Target, a polymerase nucleotidyl transferase domain-containing protein from Hyphomicrobiales: MSGSGRCSPEATTLAQRKRNEATRRTLAADAAVRALRDYARGHGGRYVVFGSYVTGAMRYDSDLDVLVDFPVELTPQAWRFAEDVCAGTAVPLDIHDARTATPAFCERVMSRGLLLP

Starting binder, a nanobody: QVQLQESGGGLVQAGGSLRLSCAASGIIISNANMAWYRQTPGKQRERIAIIRLTGLTFYVDSVKGRFTISRDDAKNTMYLQMNSLIPEDTAVYYCNLLEYDDDGVEEFWGRGTQVTVSS

The site spans target helices bearing R19, D30, V33, R37 and Y53, a loop around G56, and a strand from L114 to L116. The binder's CDR2 covers D30, V33 and the strand, while its CDR3 reaches toward target R19 and A57. Numbering is sequential along each chain and follows no antibody scheme. All structures and binding outcomes here are predictions from modelled interfaces, not measurements.

## Positions 57 and 102

Binder T57 hydrogen-bonds through its backbone to target R37, and binder D102 packs and forms a salt bridge with target R19. Does T57I+D102E favour binding?

It disfavours predicted binding, so the starting binder remains the working design. The backbone bond and salt bridge survive, while the longer E102 packs on target A15 instead of R19. These small shifts do not clearly explain the decline.

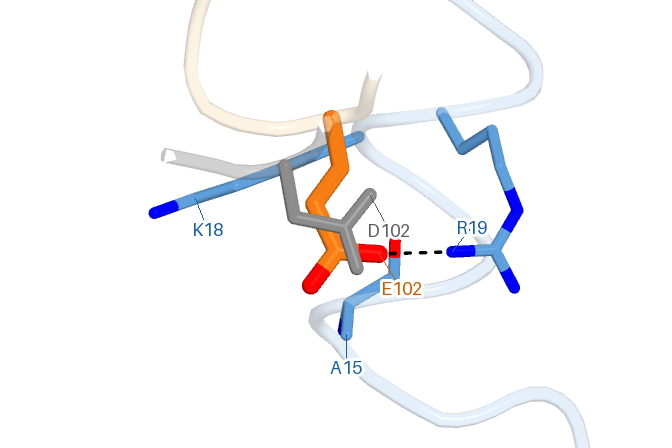
D102E near target A15, K18 and R19, with the old side chain gray, the new one orange and target residues blue. The close-ups each come from a single predicted structure, whose polar contacts are dashed; a bond that most other predictions lack is treated as absent in the text.

## Positions 52, 54 and 106

Binder R52 forms a salt bridge with target D30 and contacts Y53. Binder T54 hydrogen-bonds to the same aspartate, and E106 has no steady partner. How would affinity compare with R52G+T54V+E106D?

Predicted affinity is far lower, and no reliable pose emerges. Neither glycine nor valine has a polar side chain to offer target D30, a plausible cause.

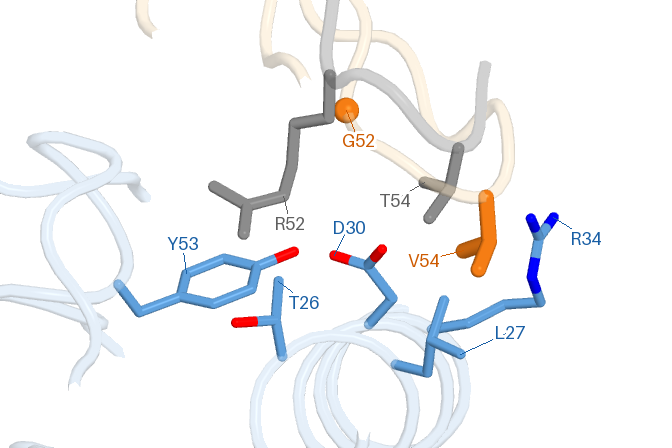
R52G+T54V near target D30, R34 and Y53.

## Position 58

Binder F58 rests on target V33, L114 and L116. Is F58L enhancing, neutral or detrimental?

It is strongly detrimental in the model, leaving the binder's placement uncertain. In this background, the smaller leucine may underfill the hydrophobic patch.

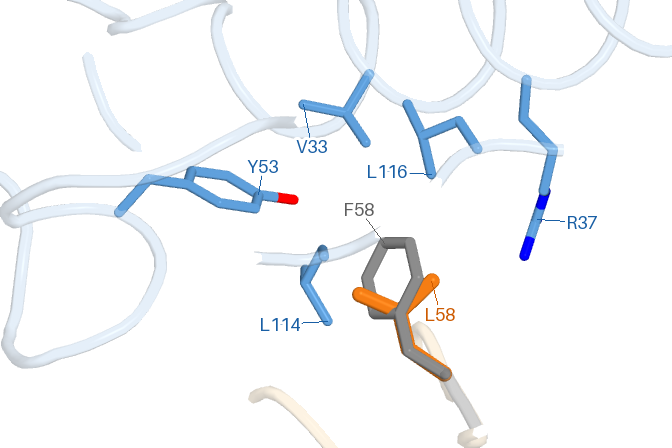
F58L, overlaid on the earlier pose, near target V33, L114 and L116.

## Positions 52 and 105

Binder R52 engages target D30 and Y53, while binder V105 packs on target A57. Does R52Q+V105P help or hinder binding?

It greatly hinders predicted binding, and no convincing complex forms. Glutamine gives up the charge and proline constrains CDR3, so either could be responsible.

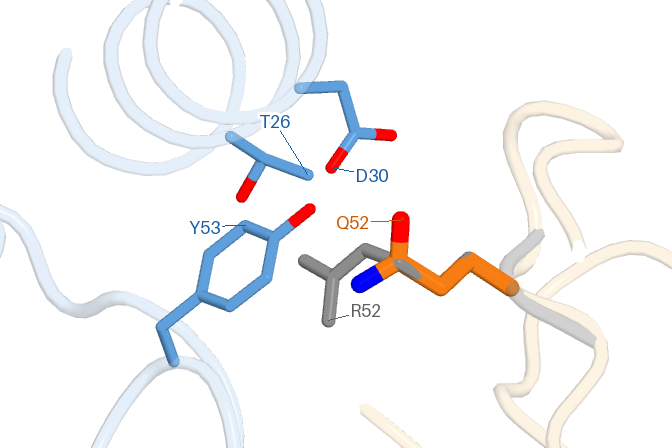
R52Q, overlaid on the earlier pose, near target T26, D30 and Y53.

## Position 98

Binder L98 only grazes target T55 and G56. What happens to affinity with L98V?

Predicted affinity rises, and this variant becomes the working design. V98 packs on target G56, although binder D102 stops packing on target R19. The shorter side chain probably sits more snugly against the backbone that glycine leaves exposed.

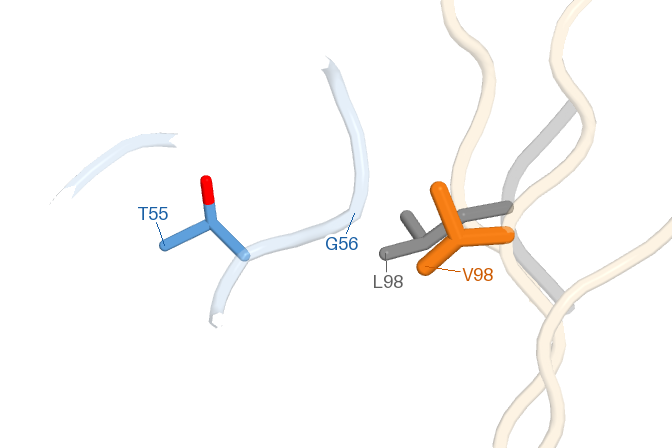
L98V beside target T55 and G56.

## Positions 52 and 58

Binder R52 still engages target D30 and Y53, and binder F58 now touches target V33, R37, L114 and L116. How would you classify R52T+F58L?

It is predicted to enhance binding, and both substitutions are kept. T52 hydrogen-bonds to target D30 in place of the salt bridge, and L58 covers V33, L114 and L116. Binder T54 gains hydrogen bonds to target R34 and binder L56 reaches target V33, while binder R47 loses its bond to target G113.

Since F58L fared badly earlier, its effect seems to depend on its neighbours. Shrinking both side chains together may let CDR2 settle closer to the helix.

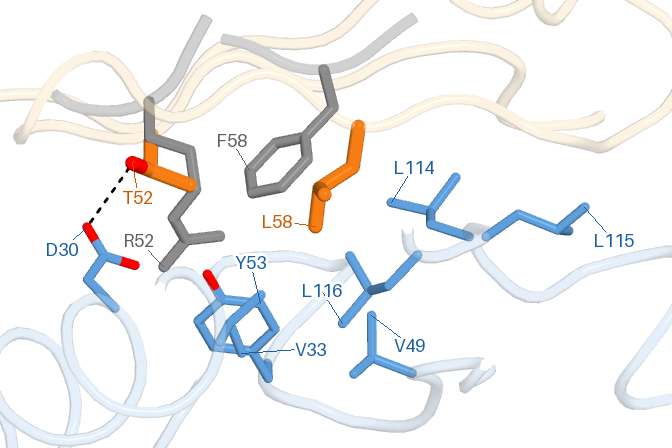
R52T+F58L near target D30, V33, Y53, L114 and L116.

## Positions 100 and 101

Binder Y100 packs on target A22 and M58 and hydrogen-bonds to T26 and the M58 backbone. Binder D101 brushes target R19. Is Y100K+D101F favourable?

The prediction is unfavourable, and the pair is dropped. K100 keeps the packing but trades both bonds for one to the target G56 backbone, and binder D102 now touches target A15. F101 hardly meets R19. Adding positive charge and removing negative charge near that arginine may be the cost.

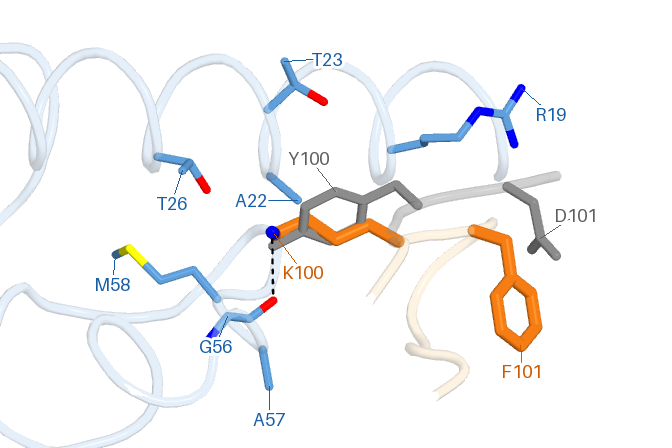
Y100K+D101F near target R19, A22, T26, G56 and M58.

## Positions 54 and 100

Binder T54 hydrogen-bonds to target D30 and R34, and binder Y100 lies against target A22 and M58. Where would T54Y+Y100W stand in affinity?

It is predicted to fall far below the working design, with no dependable pose. Both side chains grow, so crowding at either is possible.

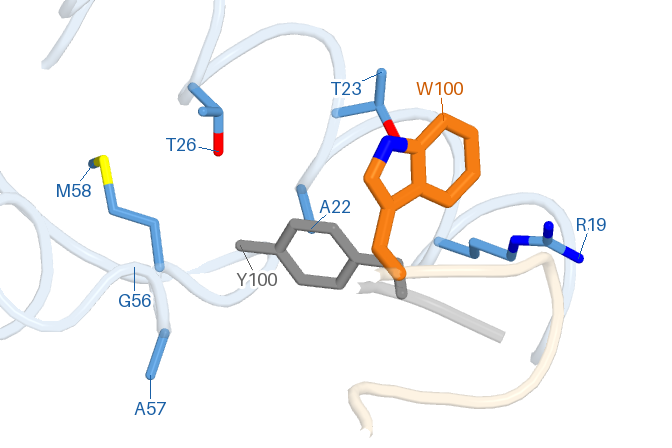
Y100W, overlaid on the earlier pose, near target A22, T26 and M58.

## Position 59

Binder Y59 shares a backbone-to-backbone hydrogen bond with target L115. Does Y59R enhance the interface, harm it or do neither?

It badly harms the modelled interface, which no longer resolves clearly. Arginine could make the same backbone bond, so the contacts do not explain this. The tyrosine may support the binder's own local structure.

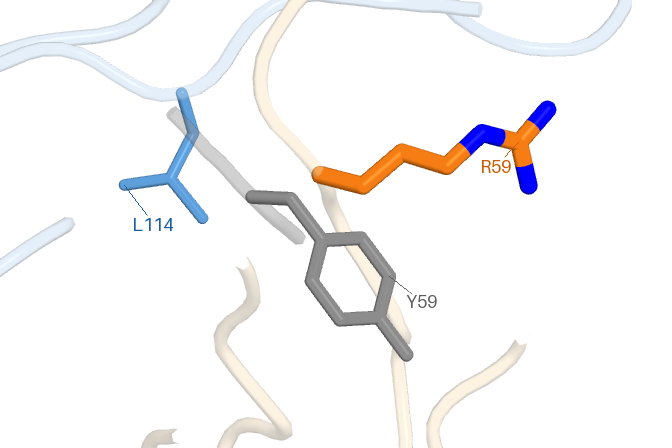
Y59R near target L114.

## Positions 56 and 98

Binder L56 packs on target V33 and R34, and binder V98 on target G56. Does L56F+V98I favour binding?

It strongly disfavours predicted binding, and the model finds no settled arrangement. Both positions stay hydrophobic, suggesting a problem of size or shape at one or both.

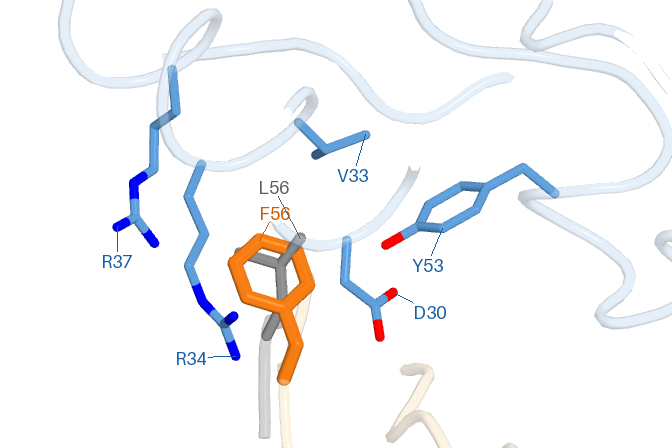
L56F near target V33, R34 and R37.

## Positions 33, 58 and 59

Binder N33 touches target G56, binder L58 covers the hydrophobic patch, and binder Y59 pairs with target L115. How would affinity change with N33L+L58M+Y59I?

Computed affinity drops sharply, without a trustworthy pose. Losing Y59 again is a reasonable suspect, though the three effects cannot be separated.

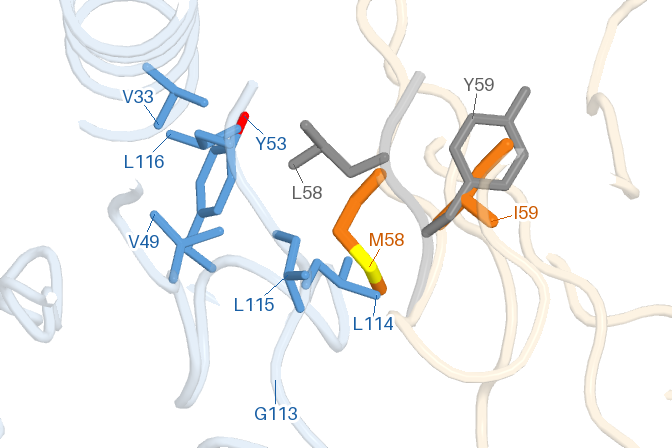
L58M+Y59I, overlaid on the earlier pose, near target V33 and L114 to L116.

## Positions 58, 100 and 101

Binder L58 sits on target V33, L114 and L116, binder Y100 bonds to target T26 and M58, and binder D101 skims target R19. What is the effect of L58Y+Y100F+D101G?

The predicted effect is severely detrimental, and the docking is unresolved. Tyrosine may crowd the hydrophobic patch, or glycine may loosen CDR3.

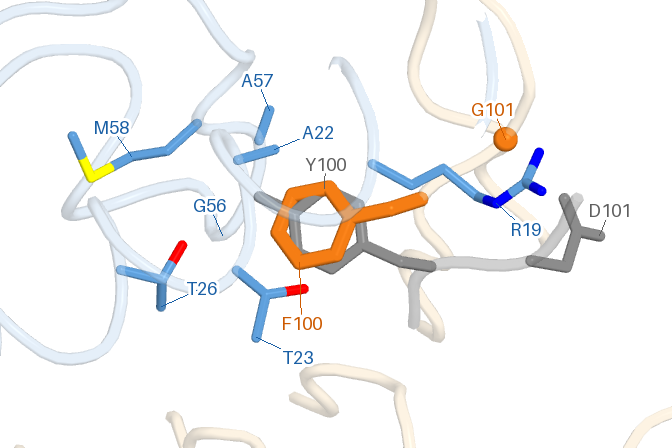
Y100F+D101G near target R19, T26 and M58.

## Positions 58, 98 and 101

Binder L58 and V98 pack on the target's hydrophobic patch and G56 respectively, with binder D101 just reaching target R19. Does L58F+V98L+D101G help binding?

Predicted binding is much worse, and no clear pose appears. Two substitutions restore starting residues, whose bulk may not suit the present fit. D101G could also contribute.

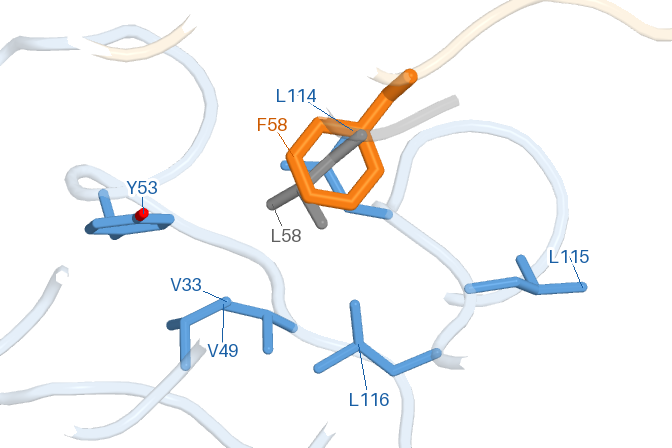
L58F near target V33, L114 and L116.

## Position 54

Binder T54 packs on target D30 and hydrogen-bonds to both D30 and R34. How would a binder differing only by T54V compare?

Its expected affinity is far lower, and it cannot be placed with confidence. Valine has nearly threonine's shape but a methyl in place of the hydroxyl. That points to the side-chain hydrogen bonds as this position's main contribution.

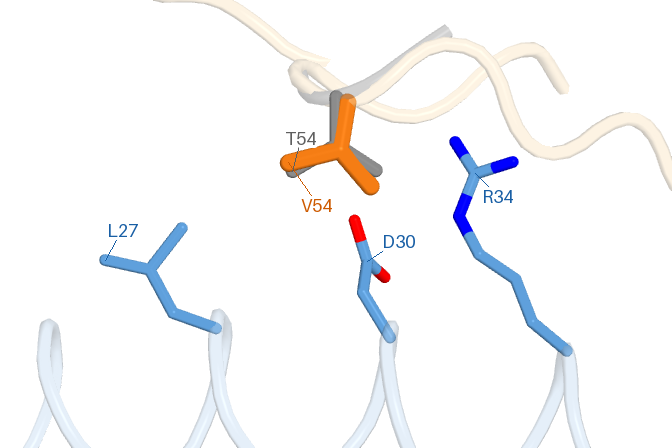
T54V, overlaid on the earlier pose, near target L27, D30 and R34.

## Positions 54, 58 and 100

Binder T54 bonds to target D30 and R34, binder L58 meets target V33 and the strand, and binder Y100 packs on target A22 and M58. How would you classify T54W+L58I+Y100V?

It is highly detrimental in the prediction, giving no credible complex. Losing the T54 hydroxyl may be enough, so little can be said of the other two substitutions.

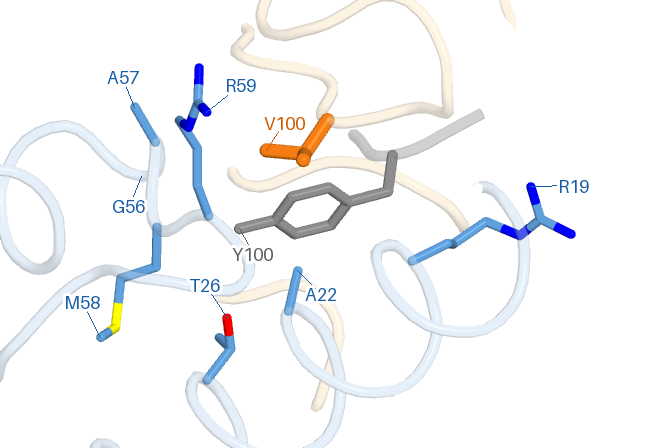
Y100V near target A22, T26 and M58.

## Positions 54, 59 and 100

Binder T54, Y59 and Y100 hydrogen-bond to the target at D30 and R34, at L115, and at T26 and M58, respectively. Is T54F+Y59W+Y100H favourable?

It is very unfavourable for modelled binding, and the pose is doubtful. Positions 54 and 59 have each proved sensitive alone, so histidine need not be the cause.

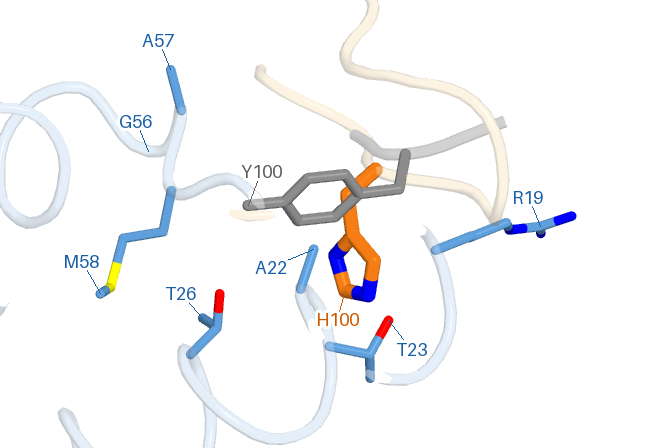
Y100H, overlaid on the earlier pose, near target A22, T26 and M58.

## Positions 53 and 59

Binder L53 packs on target L27, and binder Y59 pairs with the target L115 backbone. What would L53N+Y59W do to affinity?

Predicted affinity falls steeply, with no well-defined binding mode. Asparagine is a poor partner for leucine, but replacing Y59 could also account for the loss.

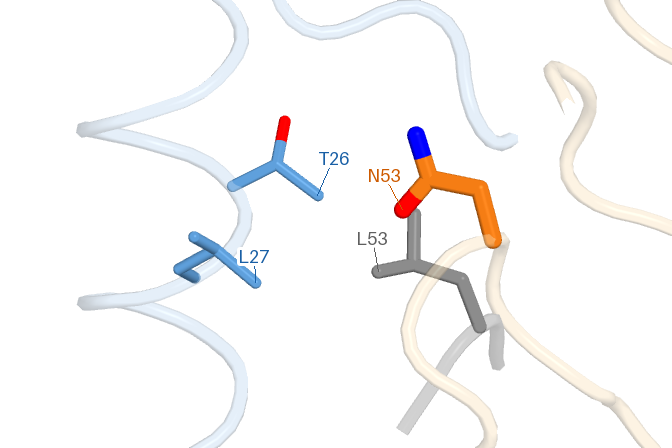
L53N near target T26 and L27.

## Positions 30, 33 and 100

Binder S30 has no steady contact, binder N33 packs on target G56, and binder Y100 contacts target A22, T26 and M58. Is S30R+N33Q+Y100S enhancing, neutral or detrimental?

It is enhancing in the model, and all three substitutions are kept. Q33 hydrogen-bonds to the target V54 backbone, and binder L56 gains packing on target R37. Binder R30 finds no steady partner, and S100 only grazes target G56, so the tyrosine's contacts are dispensable here. Glutamine's reach and a less crowded CDR3 may both help, but neither is tested alone.

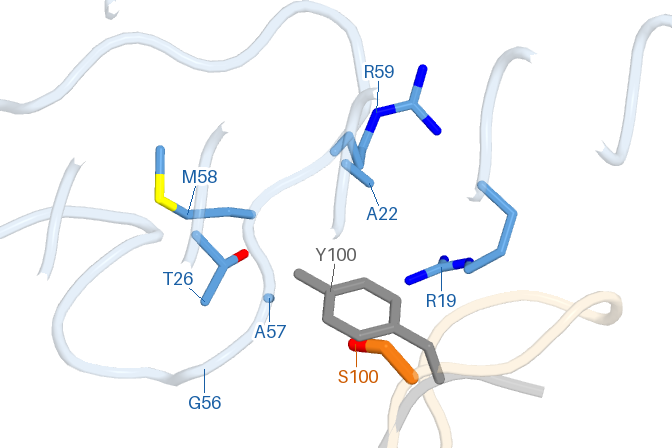
Y100S near target A22, T26, G56 and M58.

## The resulting binder

The best design carries S30R+N33Q+R52T+F58L+L98V+Y100S. It has a confidently modelled interface and is predicted to bind far better than the starting binder.

Its sequence: QVQLQESGGGLVQAGGSLRLSCAASGIIIRNAQMAWYRQTPGKQRERIAIITLTGLTLYVDSVKGRFTISRDDAKNTMYLQMNSLIPEDTAVYYCNLVESDDDGVEEFWGRGTQVTVSS

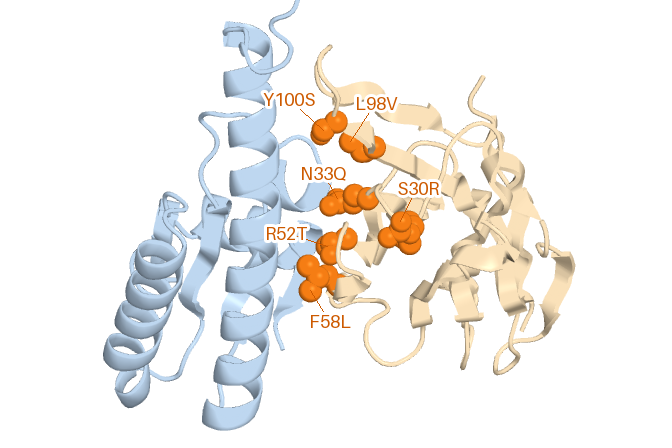
The final complex, with the target pale blue, the binder pale orange and side chains that differ from the start as orange spheres.

## What this target wants

The predictions favour small hydroxyl-bearing side chains at target D30: threonines at binder 52 and 54, the latter also bonding to target R34. They favour hydrophobic cover of target V33 and L114 by binder I50, L56 and L58, with leucine at 58 succeeding alongside T52. Binder Y59 is best retained where the backbone pairs with target L115, and framework R47 and K64 bond to the target backbone on either side. At the target's V54 to G56 stretch, they favour a compact valine at binder 98 and, in combination with R30 and S100, a hydrogen-bonding glutamine at 33.

The predictions argue against removing the hydroxyl at binder 54 or replacing Y59. Added bulk at binder 56, 58 and 98 also looks risky, although that evidence comes mostly from combined substitutions.